Client: The target is a DUF3261 domain-containing protein from Turicimonas, with this sequence: MNKKYLLSWAFLLLPFLFSAGCSTTNNSLELQHRLTKDISSALPSAACSADFLKHSLLKFKWGQEKGTLMVVEKCSNGILTLDGLMPTGLELFQIIYNGQKVQYQEKVPMEHSLPIMEILFDSIAVRIPPKVLERSLPNHWTVKEDKYKMVIFDSEQNPIETFNWPEGKKGDIVRISNHSFSYEIEIQDLPIN

The starting design is a 63-residue minibinder: GLRLLSAFHTYNEELDTHTFIVIYEDDDGNRLVFTTKVKSDEMSEDDKRLLRTIEEELERLLR

Predicted structure:
């Protein structure tokens, strides 16, 4: 073992925000995802509607922490699976959501939880109609959308989260800015050979 | 010996610190996970090579 392994420790710096996200599987109170520091809501009850398989590169910035991973998103019979992968394809984590229950498994032992509920919500929100998303939000929260952008607003019309498709929704890129927790994600579709 | 299976990298801009999660496989097939943190100005040549390898893998995925 070289001296680099003497500096190893079990915690990861990835998820300062993980304390807000619950890694729980089956409870309406534990299916809550945080929209702001003080406000939570349930995930949309339909995990997905059409079958698909998508490979993407996810670049993130959580506060001052940056990284890049692969994500495989799969919908099969209303069950959404998100696999987070290292660049070489080895699995880091898996999230499974069927509309009523979230299952999360770390494939690599990590000290701190990932923001799995935020990741899951963003994956769902990017794929559903704005009116369906709006019905899953607290009263008087709104969703406004045009061809390149979708914004979630709280009841006072403060922007909470922005989804931006710089090439339109049929393009390969979506950029997600969460203004409440100050994170940014860019998801870029990978070419399939 | 140990065979490198995979590596994952993050960077903290405020601390100027790189974190590597590295997975090795030994001759018996056991997987060993190591996490290291190093400031940019303290990166060894091995650390720099690992970062370049990760970046090259990511670039290849986009082609």
């Amino acid at each position: 073992m070289n001296k680099k392994y003497l500096l190893s420790w079990a915690f990861l710096l990835l998820p300062f925000l993980f304390s807000a996200g619950c890694s729980t599987t089956n409870n309406s109170l534990e299916l809550q995802h945080r929209l702001t520091k003080d406000i939570s809501s349930a995930l949309p009850s339909a995990a997905c509607s059409a079958d698909f398989l998508k490979h993407s590169l996810l670049k993130f910035k959580w506060g001052q922490e940056k990284g890049t991973l692969m994500v495989v998103e799969k919908c099969s019979n209303g069950i959404l699976t998100l696999d987070g992968l290292m660049p070489t394809g080895l699995e880091l984590f898996q999230i499974i959501y069927n509309g009523q229950k979230v299952q999360y498994q770390e494939k690599v032992p990590m000290e701190h939880s990932l923001p799995i509920m935020e990741i899951l919500f963003d994956s769902i929100a990017v794929r559903i109609p704005p009116k369906v998303l709006e019905r899953s939000l607290p009263n008087h929260w709104t969703v406004k959308e045009d061809k390149y952008k979708m914004v979630i607003f709280d009841s006072e019309q403060n922007p909470i989260e922005t989804f931006n498709w710089p090439e339109g929704k049929k393009g390969d890129i979506v950029r997600i800015s969460n203004h409440s927790f100050s994170y940014e994600i860019e998801i870029q579709d990978l070419p399939i050979n | 010996g140990l065979r490198l299976l995979s590596a994952f990298h993050t960077y903290n801009e405020e601390l100027d610190t790189h974190t590597f999660i590295v997975i090795y496989e030994d001759d018996d097939g056991n997987r060993l996970v190591f996490t290291t943190k190093v400031k940019s100005d303290e990166m060894s040549e091995d650390d720099k090579r690992l970062l370049r390898t990760i970046e090259e893998e990511l670039e290849r995925l986009l082609r």

How does it sit on the target?

Consultant: All the structures and binding outcomes here are computed, not measured. The binder's first strand runs alongside a target strand, with a backbone hydrogen bond from its Tyr11 to target Lys66. Nearby, binder Thr10, Asn12, Glu13 and Glu14 meet a polar patch made of target Lys61, Gln64, Glu65 and Lys66. Binder Phe8 lies among hydrophobic target residues, and the other two strands and the helix add mostly nonpolar contacts. This design is our first template, meaning the best so far, on which each variant is built and against which it is judged.

Client: Does binding survive I21W+V33F intact?

Consultant: No, it is predicted to weaken. On the binder's second strand, Ile21 only grazes target Met86 and Val108, whereas tryptophan rests against Met110. On the third strand, phenylalanine keeps Val33's contact with target Val108 and adds Pro109. Two large rings may crowd this area despite the added contacts, but their effects cannot be separated.

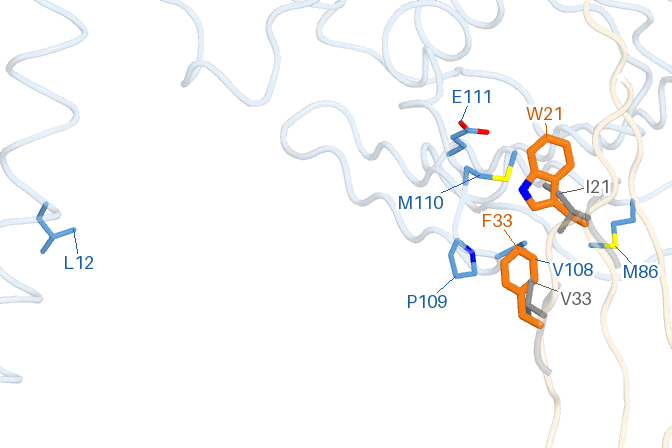
I21W+V33F near target Met86, Val108, Pro109 and Met110, with old side chains gray, new ones orange and target residues blue. Each close-up shows one of several predicted models, with close polar atoms joined by dashes; the text goes by what most predictions agree on, which may be fewer bonds.

Client: Would you expect Y11R to help the binder engage the target?

Consultant: No, it should hinder engagement severely. Arginine keeps the backbone hydrogen bond to target Lys66, so the contacts alone do not explain the drop. Repulsion between two neighboring positive charges is a plausible cause.

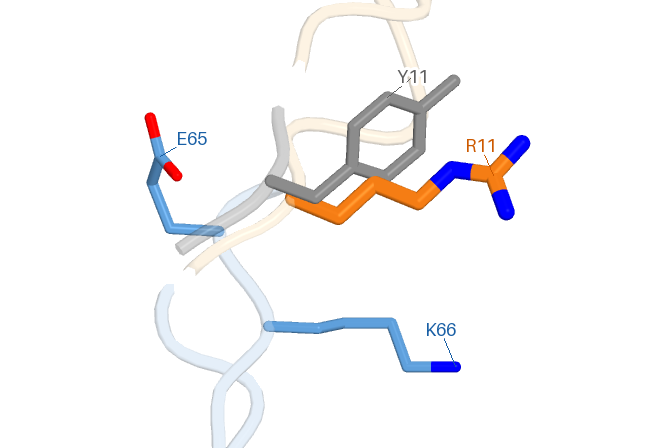
Y11R beside target Glu65 and Lys66.

Client: If N12T went into the binder, would the complex be more or less stable?

Consultant: Far less stable, by prediction. Asn12, at the end of the binder's first strand, lies against target Gln64 and hydrogen-bonds to Glu65. With threonine, the binder cannot be placed reliably. A shorter, branched side chain may be unable to make that bond.

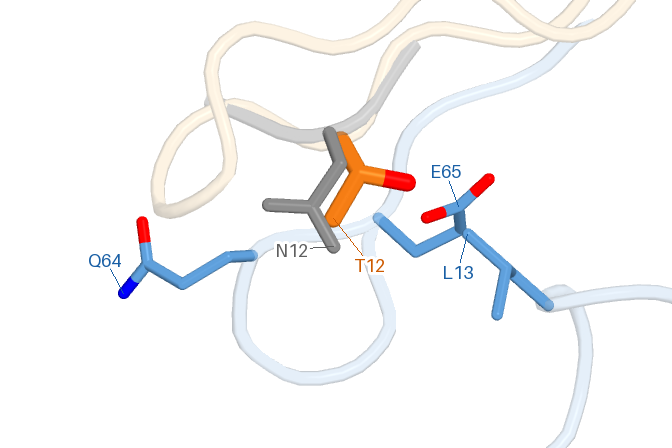
N12T laid onto the template's pose, near target Gln64 and Glu65.

Client: Which binds more tightly, the Y11G variant or the template?

Consultant: The template, by a wide predicted margin. The variant's position on the target is uncertain. Glycine could in principle keep the backbone bond to target Lys66, but its flexibility probably loosens the strand that presents it.

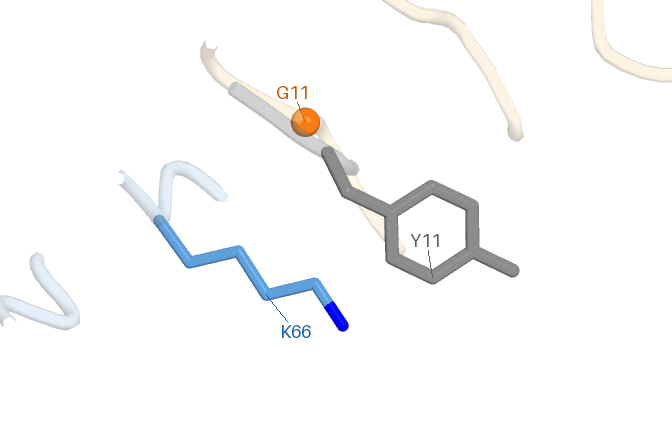
Y11G beside target Lys66.

Client: Does binding hold up with Y11E?

Consultant: Yes, it is predicted to stay about the same. Glutamate keeps the backbone bond, and also leans on target Lys66 and forms a salt bridge with it. That attraction may offset the loss of tyrosine, which suits strands well. With no net gain, the template stays.

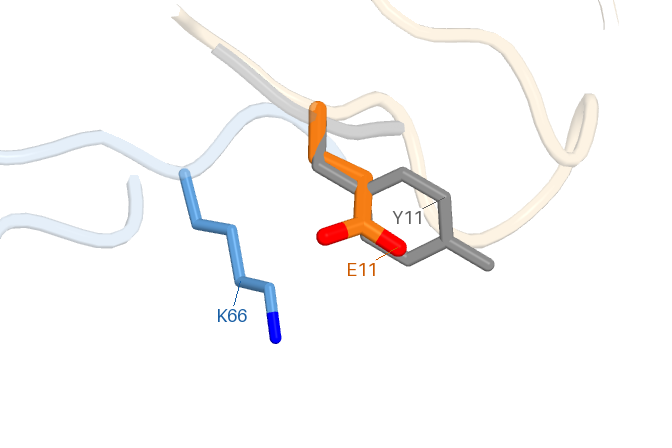
Y11E beside target Lys66.

Client: Should Y24H+L62I help engagement?

Consultant: No, modelled engagement seems unaffected. Binder position 24, on the second strand, makes no lasting target contact with either side chain. In the binder's helix, Leu62 touches target Leu57 and Gln188, while isoleucine keeps only Leu57, which suggests the Gln188 contact is dispensable.

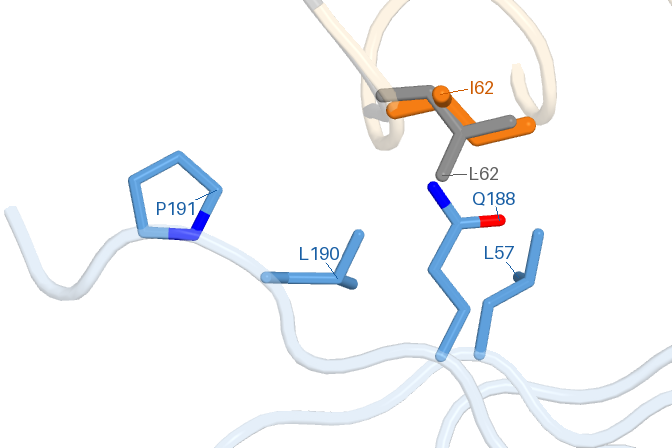
L62I near target Leu57, Gln188 and Leu190.

Client: Would N12Y make the complex more or less stable?

Consultant: Much less stable, the prediction says, and no trustworthy arrangement emerges. The ring may be too large for asparagine's place beside target Gln64 and Glu65. Together with N12T, this suggests the site needs a particular size and hydrogen-bonding geometry.

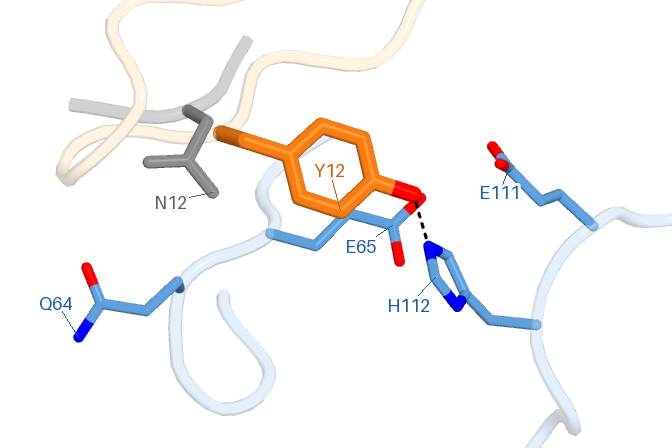
N12Y near target Gln64, Glu65, Glu111 and His112.

Client: Compare E13N with the template: which binds more tightly?

Consultant: The template is expected to. Glu13, in a binder loop, forms salt bridges with target Lys61 and Lys66 and lies along the latter. Asparagine keeps only the backbone bond to target Gln64, and binder Asn12 also loses its hydrogen bond to target Glu65. Either lost charge or shorter reach could be responsible.

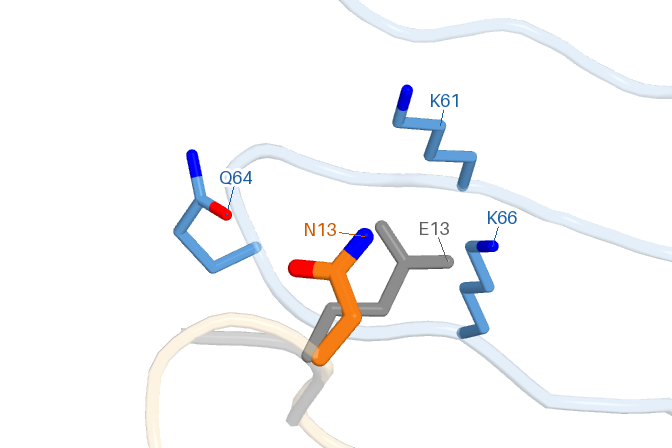
E13N with target Lys61, Gln64 and Lys66.

Client: Does binding come through I21T intact?

Consultant: No, predicted binding weakens. Threonine, like isoleucine, only brushes target Met86 and Val108, and binder Phe8 even gains a contact with target Met110, so the contacts offer no clear explanation. A hydroxyl may be poorly suited to these nonpolar surroundings.

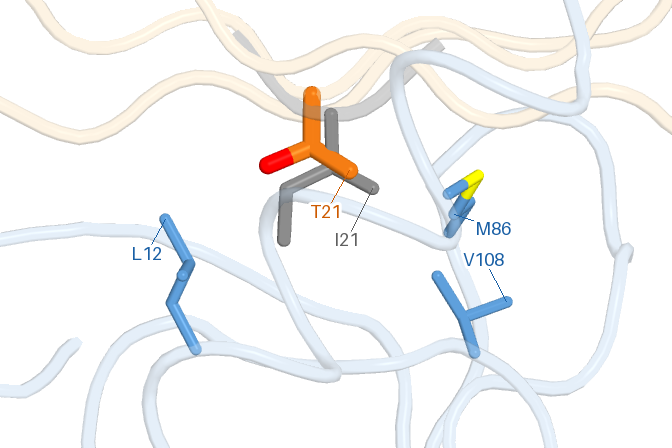
I21T near target Met86 and Val108.

Client: Would you expect S6G to help?

Consultant: Yes, it should help, and it joins the template. Ser6, on the binder's first strand, hydrogen-bonds to target Thr88 and touches Leu90, while glycine hardly reaches either. Elsewhere, binder Phe8 gains target Met110, and binder Leu61 gains target Pro87. Removing the side chain may let the surfaces settle together, which could be worth more than the hydrogen bond.

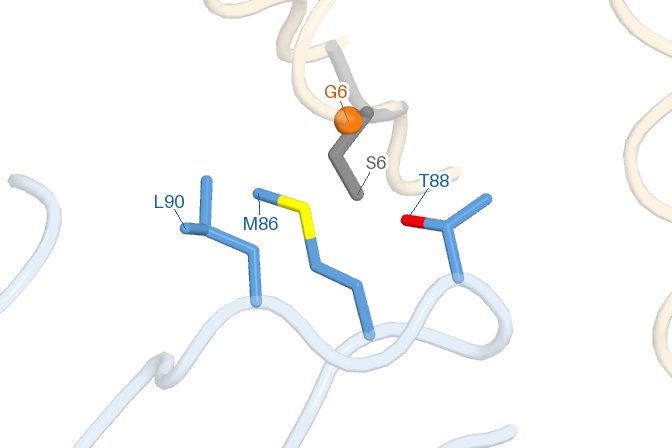
S6G near target Met86, Thr88 and Leu90.

Client: With T10S+E14A added, would the complex be more or less stable?

Consultant: Less stable, as computed. Serine keeps binder Thr10's hydrogen bond and packing with target Glu65, and alanine in the loop still touches target Gln64. However, binder Phe8 loses target Met110. Threonine's branching may help hold the strand in shape, though neither substitution can be blamed alone.

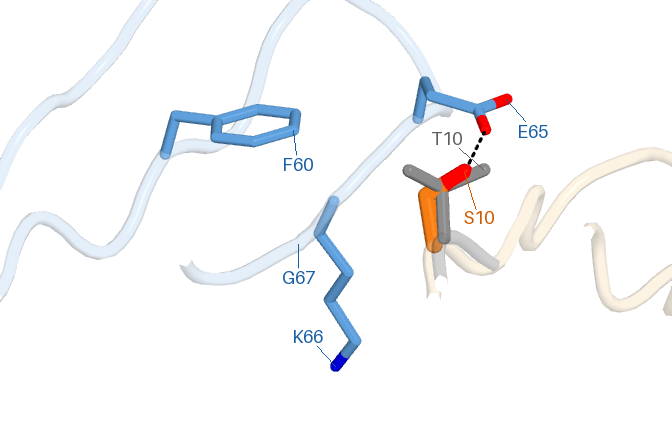
T10S among target Phe60, Glu65, Lys66 and Gly67.

Client: Between F8I and the template, which binds more tightly?

Consultant: The template is predicted to, by far. Binder Phe8 reaches from the first strand into a pocket of target Phe60, Leu69, Met86, Leu92 and Met110. Isoleucine meets only Met86 and Pro87 on the target. Being hydrophobic is apparently not enough without the ring's size and reach.

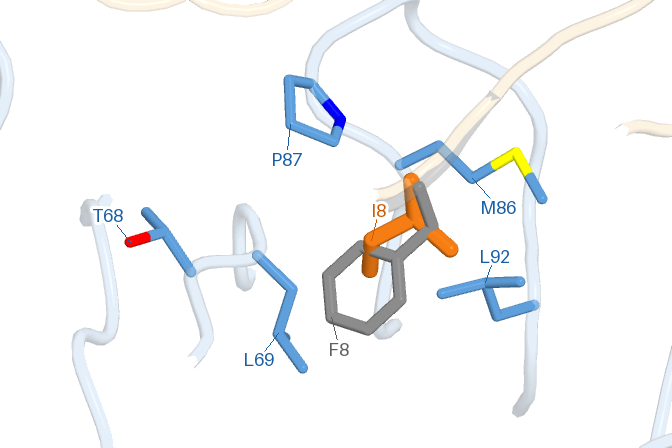
F8I with the old binder laid onto the new pose, near target Leu69, Met86, Pro87 and Leu92.

Client: Does binding survive E13Q intact?

Consultant: Yes, it is predicted to be about unchanged, so the template keeps Glu13. The salt bridges go, but glutamine still lies along target Lys66, hydrogen-bonds to it and keeps the backbone bond to Gln64. Since the shorter asparagine fares worse, reach seems to matter more here than charge.

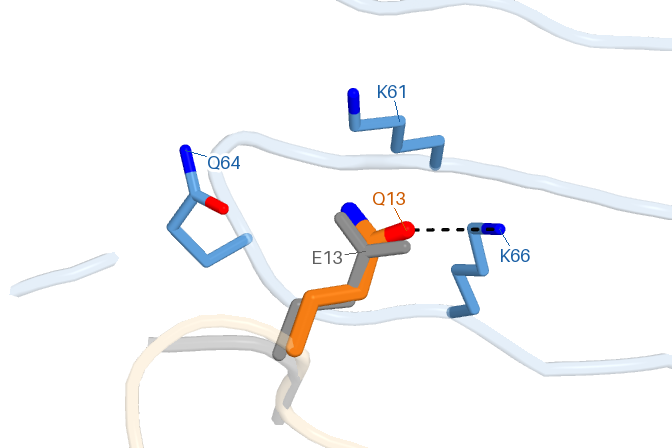
E13Q with target Lys61, Gln64 and Lys66.

Client: Is I23V likely to help the binder engage?

Consultant: Yes, engagement is expected to improve, and I23V is carried forward with S6G. On the binder's second strand, Ile23 contacts target Met86, Leu90 and Val108. Valine gives up Met86, while binder Val33 gains target Pro109. Trimming one carbon may let the sheet fit more snugly.

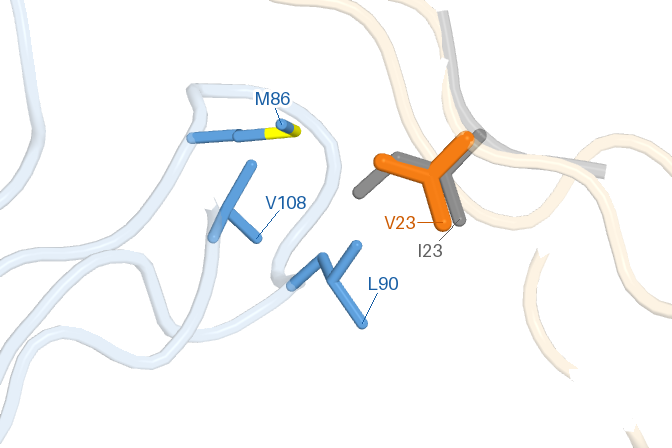
I23V with target Met86, Leu90 and Val108.

Client: If H9R went in, would the complex be more or less stable?

Consultant: About equally stable in the prediction, so it is not kept. At this first-strand position, both histidine and arginine only skim target Lys66, Gly67 and Thr68, so probably neither contributes much.

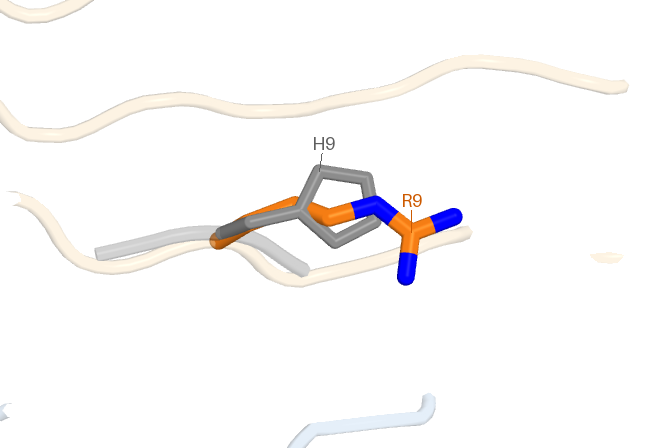
H9R with the old binder laid onto the new pose and no target residue close enough to draw.

Client: Compare E57S with the template: which binds more tightly?

Consultant: Neither; their predicted binding looks equivalent, and the template stands. Glu57, in the binder's helix, rests on target Pro87. Serine keeps that contact and adds target Thr88, with no evident benefit.

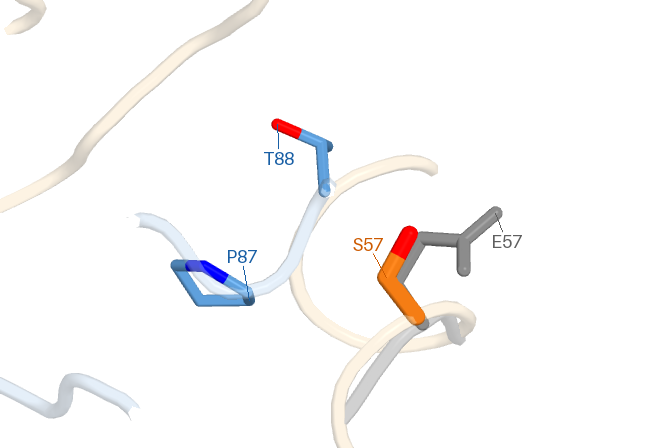
E57S beside target Pro87 and Thr88.

Client: Does binding survive L4Y+L58V intact?

Consultant: Yes, and it is predicted to improve, so both are kept. On the binder's first strand, Leu4 has no persistent target contact, and tyrosine only grazes target Thr88. In the helix, valine keeps Leu58's contacts with target Leu57, Thr68 and Pro87. Elsewhere, binder Leu5 gains a backbone hydrogen bond to target Thr88 and binder Val33 picks up target Val108, while binder Glu57 leaves target Pro87. A small shift in seating may explain the gain, but neither substitution can take the credit alone.

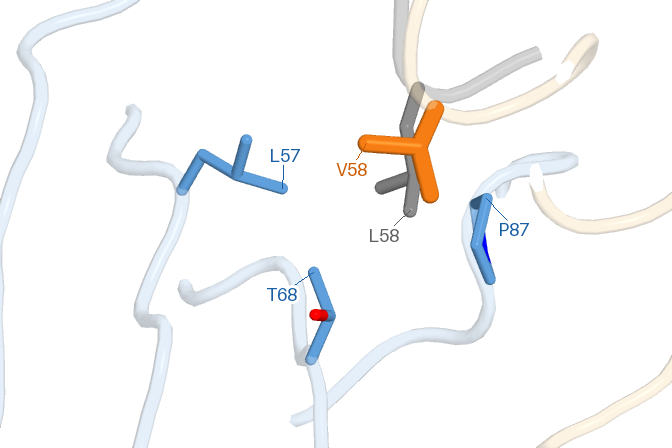
L58V with target Leu57, Thr68 and Pro87.

Client: Which design ranks best overall?

Consultant: The one carrying L4Y+S6G+I23V+L58V. Its interface is confidently modelled, and its predicted binding is far better than the starting design's. Its sequence is: GLRYLGAFHTYNEELDTHTFIVVYEDDDGNRLVFTTKVKSDEMSEDDKRLLRTIEEEVERLLR

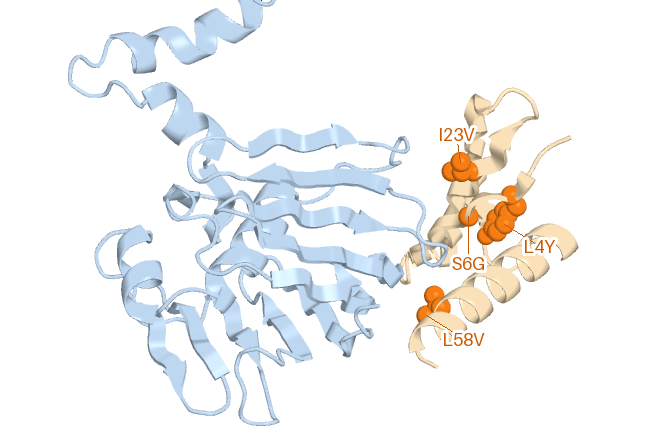
The whole final complex, with the target pale blue, the binder pale orange and side chains that differ from the start as orange spheres.

Client: So what does this target want from a binder?

Consultant: The predictions favor a first strand that pairs with the target's backbone at Lys66 and sets binder Phe8 into the hydrophobic pocket. At the polar patch, they favor binder Asn12 against target Gln64 and Glu65, and a long polar residue at binder position 13, glutamate or glutamine, to reach target Lys66. Binder position 11 accepts tyrosine or glutamate, and Thr10 with Glu14 does better than serine with alanine.

Around target Met86, Leu90 and Val108, they favor compact nonpolar binder residues: Gly6, Ile21, Val23 and Val33. The helix covers target Leu57, Met70 and Pro87 with aliphatic side chains at binder positions 58, 61 and 62, with Val58 favored in company with Tyr4.

In the binder, the predictions argue against isoleucine at 8, arginine or glycine at 11, threonine or tyrosine at 12, asparagine at 13, threonine at 21, and large rings at 21 and 33 together. Beyond the aromatic anchor and the polar patch, they appear to reward a close fit more than added bulk.